# Designing a minibinder against the toxin RelE

The binder covers a patch of RelE made of the start of the chain, a short strand, and one face of a helix with the loop that follows it. Aromatic and aliphatic side chains lie there among polar and charged ones. The target is an addiction module toxin from Candidatus Woesearchaeota, possibly just one domain of it.

Target sequence: MVYFTDIQPTEHYLKEHEKDVTWDKVVEIIFTTKDPRKKGNRFEIEKHGYYVLFEIKNKVLYVINAKKL

Starting binder, 94 residues: NLNRRIRVEMELRGKTYELFIFIFASSKEVLYVMVEDEKGNVAVFVVKASLLGRPASEMSDKEVGEKIIEILSSLDVKKFEEAVEEGEIITIEQ

Predicted structure:
Amino acid sequence: MVYFTDIQPTEHYLKEHEKDVTWDKVVEIIFTTKDPRKKGNRFEIEKHGYYVLFEIKNKVLYVINAKKL
Amino acid sequence: NLNRRIRVEMELRGKTYELFIFIFASSKEVLYVMVEDEKGNVAVFVVKASLLGRPASEMSDKEVGEKIIEILSSLDVKKFEEAVEEGEIITIEQ
């Protein structure tokens, strides 16, 4: 499980992706995924037909992208 | 996108656990409890919101924290310790 003490959407997610994948769905996916795949300094999850991209900085998880596949 | 975060400490069998309770305004059904042990192992407990007994919005951070500690302390202690050590994701419905 990746460690974080806070979770926040980025402005990019809010502007471009929230209408496609709600914050509630993103949060559910993140908290229910044990081993997200590393992609450089970021992490990605493909689960139940959804894609979520995030990074962790100073123990804060920032959601960058979310799509329906 | 309002996040409510509550940090509490729990002691069980002489071991200390840090609890980070996440309650999202968009999520009425569950809350998420991230539990870290002294070794840095991290587990997630997905707790059915109805187990609080009242809407979280009507509870102080202290009241929510105390109720979550009560719920987690009622689990089988060995299963709780193993879940945290192995970094499991556990759903709590009862």

All structures here are predicted, and every verdict on binding is computed from them rather than measured. Each variant is built on the best design so far and compared with it. Swaps are always in the binder.

## 1. Three aromatic positions

Binder Phe22 rests on target Phe4, Thr5 and Phe31, Phe24 on target Ile7, Val27 and Phe31, and Tyr32 on target Val27 and Phe31. Would F22Y, F24W and Y32L make predicted binding worse or better?

Far worse. The binder can no longer be placed reliably. All three residues meet target Phe31, so disturbing that cluster is a plausible cause, though no single swap can be blamed.

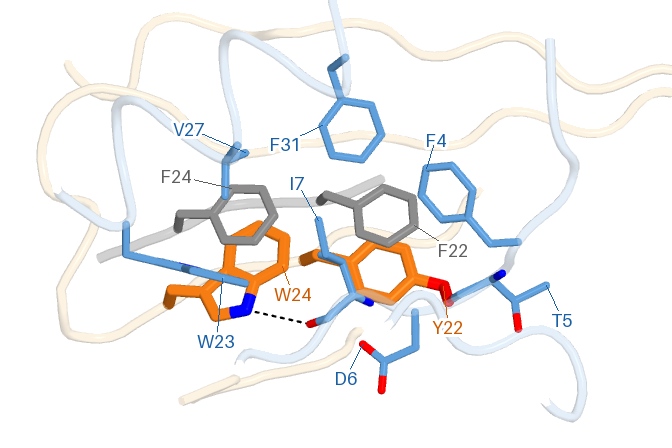
F24W and F22Y near target Phe4, Ile7, Val27 and Phe31, with old side chains gray, new ones orange and target residues blue. Only one of the repeated predictions is pictured each time, with dashes for its possible hydrogen bonds; the text counts only contacts that most of the models share.

## 2. Positions 24, 34 and 89

Binder Phe24 contacts target Ile7, Val27 and Phe31, Met34 meets target Phe4, and Ile89 lies along target Thr32, Thr33 and Lys34. Is the F24L, M34I, I89R variant a predicted improvement?

No, a large step backward. Leu24 reaches only target Asp24 and Val27, while Ile34 adds Thr5 and Phe31. Arg89 shifts to target Met1 and the Phe31 backbone. Binder Arg5 and Phe22 both lose target Thr5, suggesting a poorer fit along the strand.

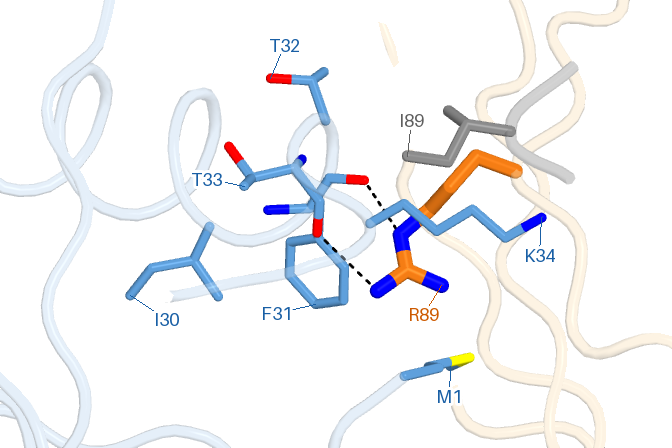
I89R near target Met1, Phe31, Thr32, Thr33 and Lys34.

## 3. A hydroxyl at position 20

Binder Phe20 lies against target Thr5. How would you rate F20Y for predicted binding?

Neutral, most likely. Tyr20 keeps that contact and hydrogen-bonds to target Tyr3, perhaps gaining little because both groups could bond to water instead. The starting design stays.

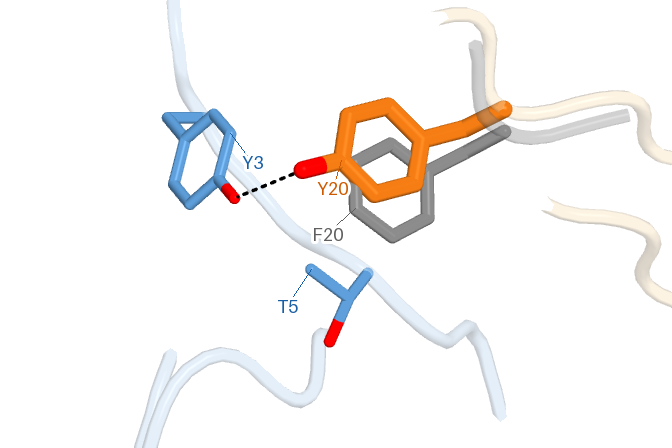
F20Y near target Tyr3 and Thr5.

## 4. Isoleucine at position 24

Binder Phe24 spans target Ile7, Val27 and Phe31. Does F24I undermine the modelled binding?

No, it keeps pace. Ile24 retains only Val27, but binder Asn3 gains a hydrogen bond to target Trp23 and binder Tyr32 reaches target Glu28, which may compensate. The swap is not kept.

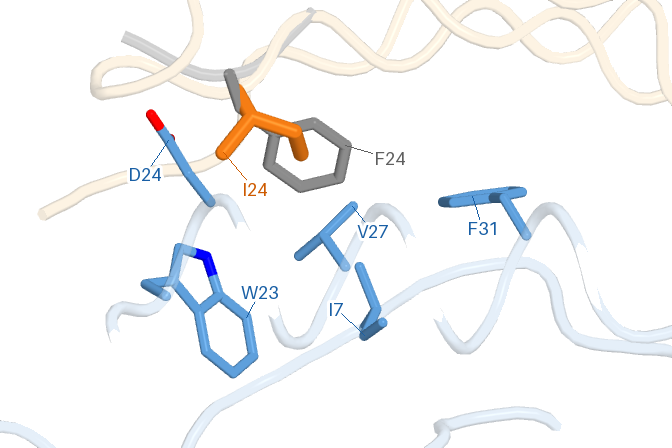
F24I near target Ile7, Trp23, Val27 and Phe31.

## 5. Positions 1, 32 and 42

Binder Asn1 touches target Pro9 and Trp23, Tyr32 covers target Val27 and Phe31, and Val42 meets target Tyr3. Would N1K, Y32M and V42M weaken or strengthen predicted binding?

They weaken it greatly, leaving no trustworthy placement. Losing the Tyr32 ring against the target helix is a suspect, but either other swap could contribute.

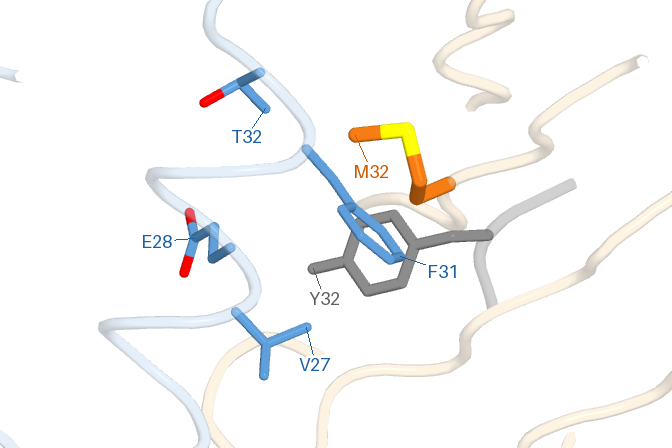
Y32M near target Val27, Glu28, Phe31 and Thr32.

## 6. One side chain smaller, one larger

Binder Phe20 sits on target Thr5, and Phe24 on target Ile7, Val27 and Phe31. Is F20A with F24W expected to improve on the best design so far?

No, a step backward. Ala20 touches target Tyr3 instead, and Trp24 misses Phe31. Binder Arg5 and Ser27 lose their hydrogen bonds to target Thr5 and Asp24, which may outweigh new contacts with target Met1.

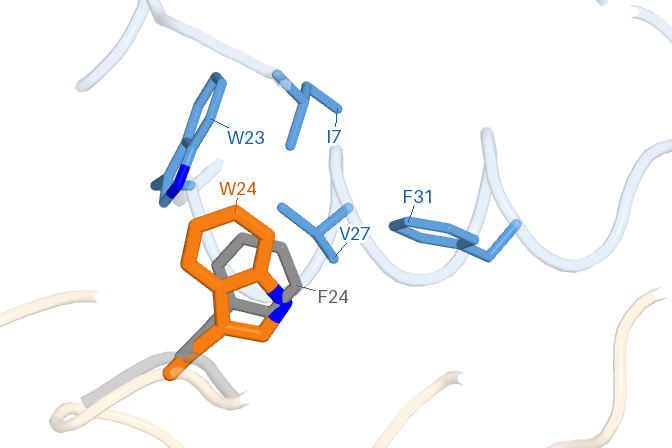
F24W near target Ile7, Trp23, Val27 and Phe31.

## 7. The binder's opening loop

Neither Leu2 nor Asn3 of the binder has a lasting contact with the target. How do L2S and N3I rate in the prediction?

Beneficial, most likely, and this becomes the best design so far. Ser2 stays clear of the target, Ile3 only grazes target Asp6 and Ile7, and binder Val42 loosens from target Tyr3. The contacts do not explain the gain.

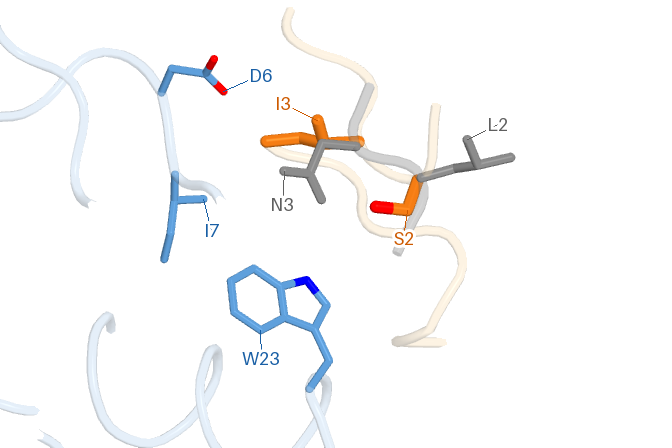
N3I and L2S near target Asp6, Ile7 and Trp23.

## 8. Three aliphatic positions

Binder Ile3 grazes target Asp6 and Ile7, Val42 brushes target Met1 and Tyr3, and Val44 rests on target Met1 and Phe31. Do I3L, V42A and V44L undermine predicted binding?

Yes, they do. Leu3 and Leu44 keep the same partners, and Ala42 settles against target Tyr3. However, binder Tyr32 loses target Val27, and binder Glu86 loses its backbone hydrogen bond to target Lys34. The bulkier Leu44 may be nudging the surfaces out of register.

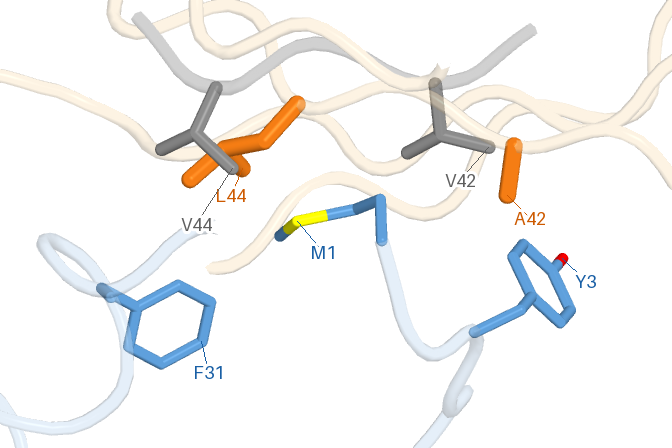
V44L and V42A near target Met1, Tyr3 and Phe31.

## 9. Leucine at position 34

Binder Met34 leans on target Phe4. Would M34L be worse or better for computed binding?

Worse. Leu34 still meets Phe4, so the contacts offer no explanation. Possibly methionine's flexible, unbranched chain fits here more easily.

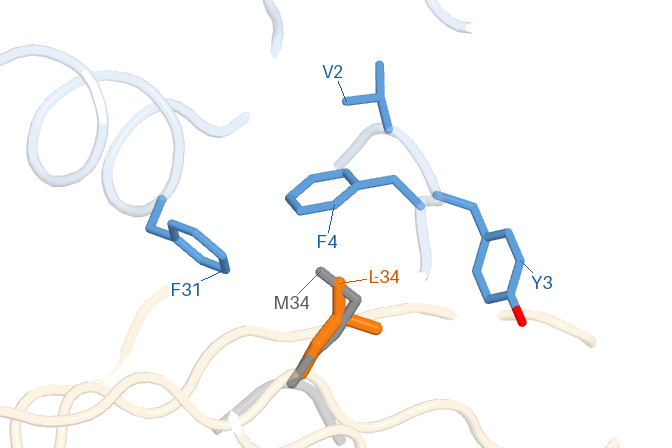
M34L near target Val2, Tyr3, Phe4 and Phe31.

## 10. Positions 24 and 34

Binder Phe24 touches target Ile7, Val27 and Phe31, while Met34 touches target Phe4. Is the F24I, M34Q variant a predicted advance?

No, a setback. Ile24 holds only Val27, and binder Ser27 loses its bond to target Asp24. Gln34 contacts target Tyr3 and hydrogen-bonds to the Phe4 backbone, apparently too little to replace the lost nonpolar contact.

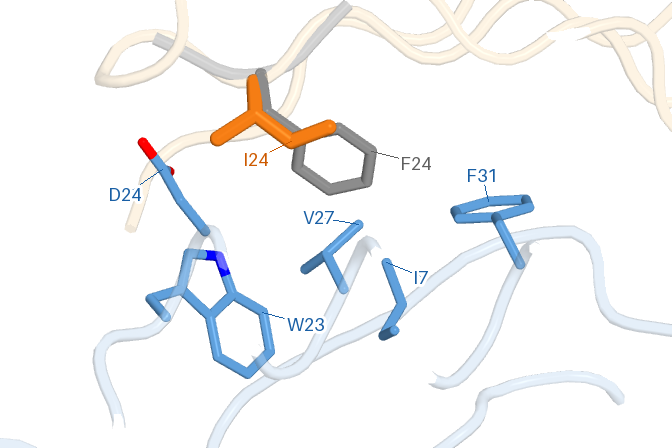
F24I near target Ile7, Asp24, Val27 and Phe31.

## 11. Three shorter side chains

Binder Ile3 skims target Asp6 and Ile7, Val44 meets target Met1 and Phe31, and Ile89 lines target Thr32 through Lys34. How would you rate I3A, V44A and I89V for expected binding?

Beneficial, most likely, and all three carry forward. Ala3 leaves the target, Ala44 keeps Met1, and Val89 keeps Thr32. Elsewhere, binder Val42 forms a backbone-to-backbone hydrogen bond with target Met1, binder Asn1 bonds through its backbone to target Trp23, and binder Tyr32 adds target Glu28. Less bulk may allow closer seating, though the credit cannot be divided.

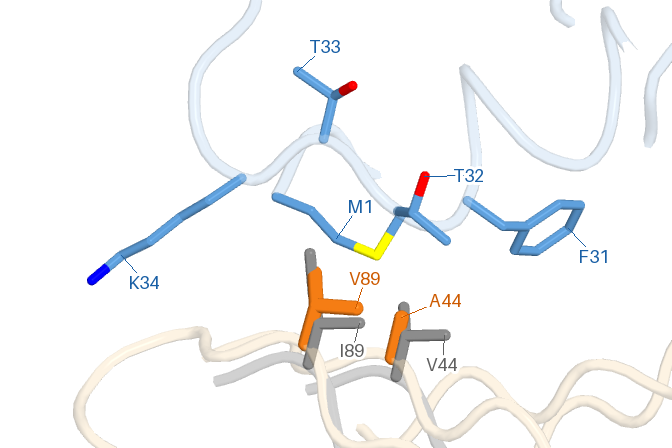
I89V and V44A near target Met1, Phe31, Thr32 and Lys34.

## 12. Positions 5 and 32

Binder Arg5 hydrogen-bonds to the target Thr5 backbone and forms a salt bridge with target Asp6. Binder Tyr32 covers target Val27, Glu28 and Phe31. Do R5H and Y32I undermine the predicted interface?

Yes, severely, and no dependable binding arrangement emerges. Histidine is shorter than arginine and mostly uncharged, and isoleucine lacks tyrosine's broad face, so the strand and helix contacts may fail together.

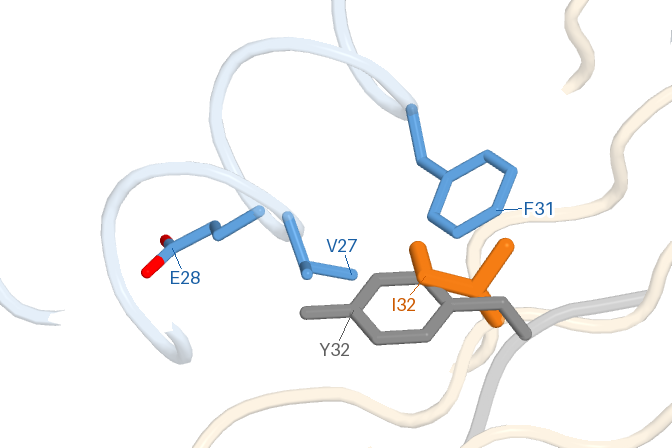
Y32I near target Val27, Glu28 and Phe31.

## 13. Two charges and a ring

Binder Arg5 pairs with target Asp6 and bonds to the Thr5 backbone, Phe20 touches target Tyr3, and Glu88 pairs with target Lys34. Would R5S, F20Y and E88K hurt or help predicted binding?

They hurt it greatly. Tyr20 hydrogen-bonds to target Tyr3 and touches Thr5, but Ser5 and Lys88 find no stable partner, and the binder's backbone bond with target Met1 disappears. Since F20Y alone was neutral earlier, the lost salt bridges are the likelier cause.

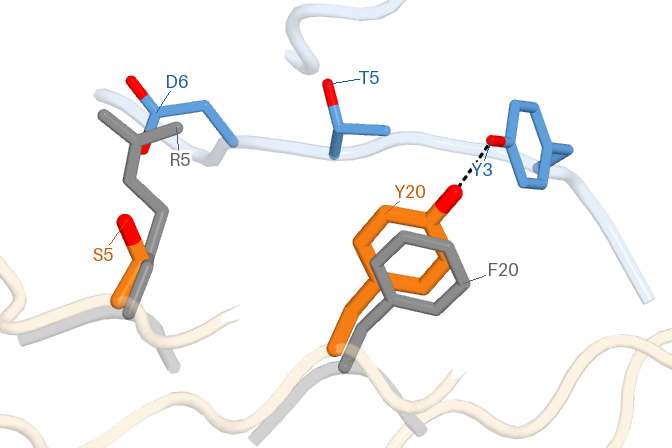
F20Y and R5S near target Tyr3, Thr5 and Asp6.

## 14. Methionine at position 24

Binder Phe24 bridges target Ile7, Val27 and Phe31. Is the F24M variant predicted to be an improvement?

No, a large step backward. Met24 touches target Trp23 and Val27, giving up Ile7 and Phe31, and binder Phe20 loses target Tyr3. A thin chain probably fills this hollow less well than a ring, and unlike in variant 4, no gains elsewhere compensate.

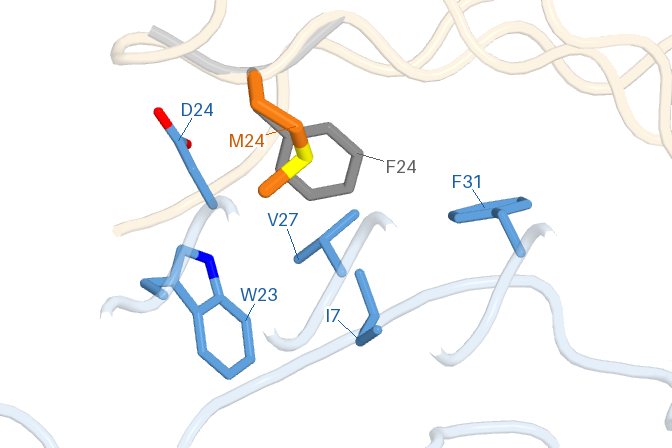
F24M near target Ile7, Trp23, Val27 and Phe31.

## 15. Positions 5 and 36

Binder Arg5 engages target Asp6 and the Thr5 backbone, while Glu36 brushes target Tyr3. How do R5Y and E36L rate for modelled binding?

Harmful, most likely. Tyr5 hydrogen-bonds to target Asp6 and the Ile7 backbone, and Leu36 rests on target Tyr3. The salt bridge is gone, though, as is binder Asn1's bond to target Trp23. Neutral hydrogen bonds may be a poor substitute for the charge pair.

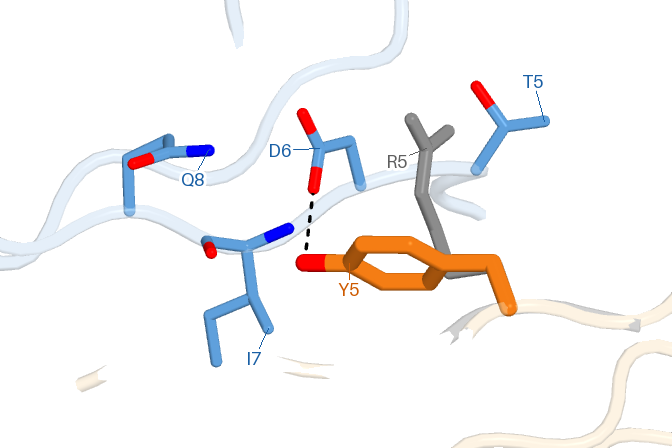
R5Y near target Thr5, Asp6, Ile7 and Gln8.

## 16. Tryptophan and proline

Binder Phe24 contacts target Ile7, Val27 and Phe31, and the backbone of binder Glu86 hydrogen-bonds to target Lys34. Do F24W and E86P undermine predicted binding?

Yes. Trp24 keeps those partners, but Pro86 makes only glancing contact with Lys34. Proline may distort the binder's helix and so cost the bond, although crowding by tryptophan cannot be excluded.

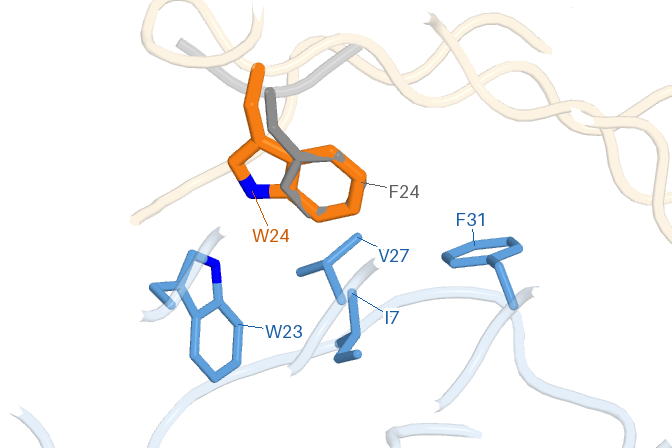
F24W near target Ile7, Trp23, Val27 and Phe31.

## 17. A polar loop position

Binder Ser27 hydrogen-bonds to target Asp24. Would S27N make predicted binding worse or better?

Better, and it joins the best design so far. Asn27 only skims Asp24, so the contacts leave the gain unexplained. Asparagine often suits turns and might favor this loop's shape.

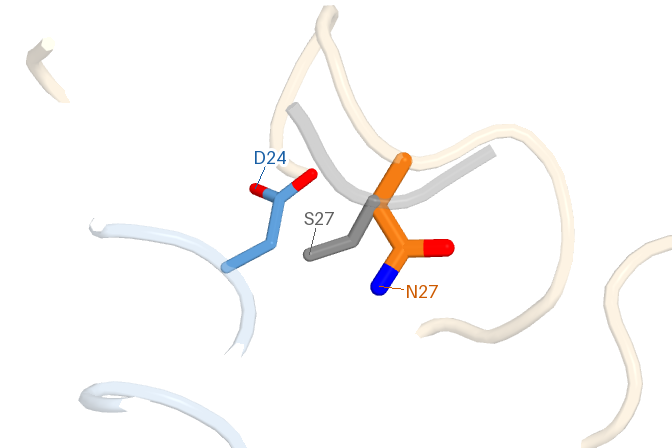
S27N near target Asp24.

## 18. Isoleucine at position 24, revisited

Binder Phe24 still spans target Ile7, Val27 and Phe31. Is F24I a predicted improvement on the current design?

No, a large step backward. Ile24 again keeps only Val27. In variant 4 the same swap was neutral and brought new contacts elsewhere, but here none appear. What the ring is worth evidently depends on the surrounding design.

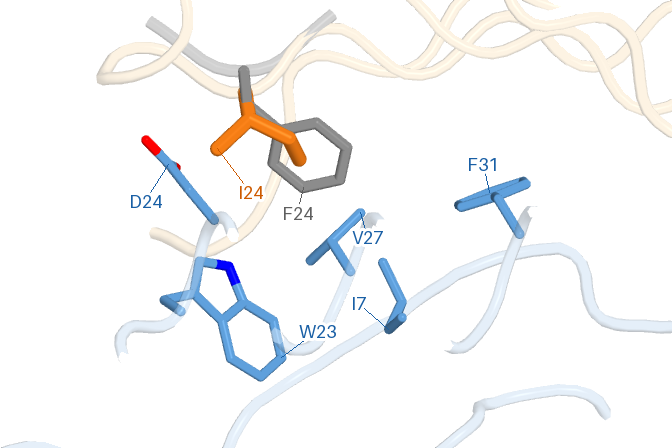
F24I near target Ile7, Trp23, Val27 and Phe31.

## 19. Tyrosine at position 20, revisited

Binder Phe20 now rests on target Tyr3. How would you rate F20Y for predicted binding here?

Neutral, most likely, and it is not kept. Tyr20 makes the same contact, so the hydroxyl seems to add little.

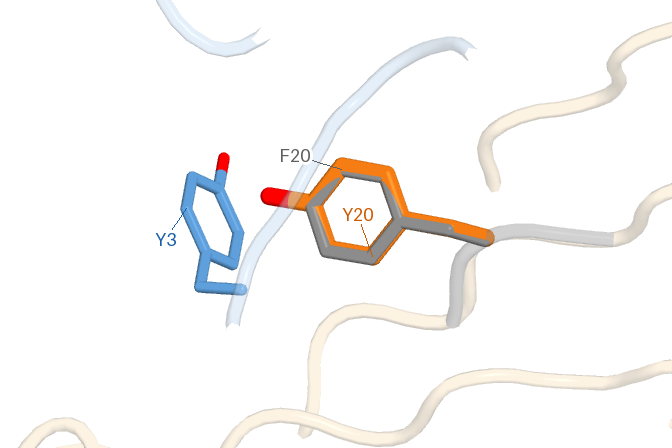
F20Y near target Tyr3.

## What this target wants from a binder

The best design overall is variant 17, carrying L2S, N3A, S27N, V44A and I89V. It is predicted to bind far better than the start, with a confidently modelled interface.

Final sequence: NSARRIRVEMELRGKTYELFIFIFASNKEVLYVMVEDEKGNVAAFVVKASLLGRPASEMSDKEVGEKIIEILSSLDVKKFEEAVEEGEVITIEQ

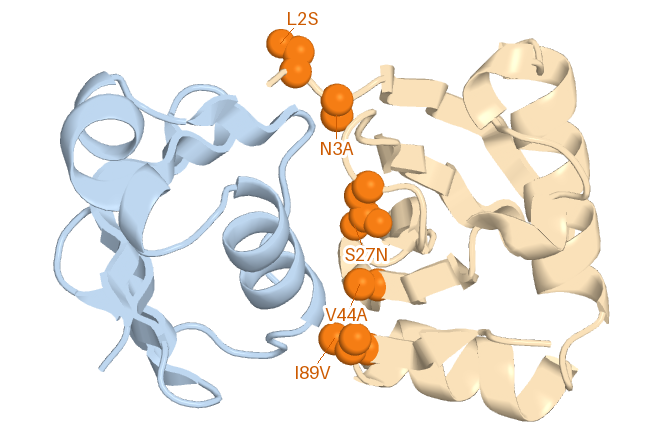
The whole final complex, with the target pale blue, the binder pale orange and side chains that differ from the start as orange spheres.

The predictions favor an aromatic core of binder Phe22, Phe24 and Tyr32 around target Phe31, extending to target Phe4, Ile7 and Val27. The evidence is most direct for Phe24, since the other two were only changed in combinations. Nearby, methionine is preferred to leucine at binder position 34 against target Phe4, while position 20 accepts phenylalanine or tyrosine.

Around this core they favor complementary charges, with binder Arg5 facing target Asp6 and binder Glu88 facing target Lys34. Backbone hydrogen bonds from binder positions 1, 42 and 86 secure target Trp23, Met1 and Lys34. Small side chains at binder positions 3, 44 and 89 do well as a group. Asparagine suits position 27, beside binder Ser26, which bonds to target Asp24 in the final model.

The predictions argue against replacing the core rings with aliphatic chains or tryptophan, breaking the salt bridges, and, more tentatively, adding bulk at position 44 or proline at 86.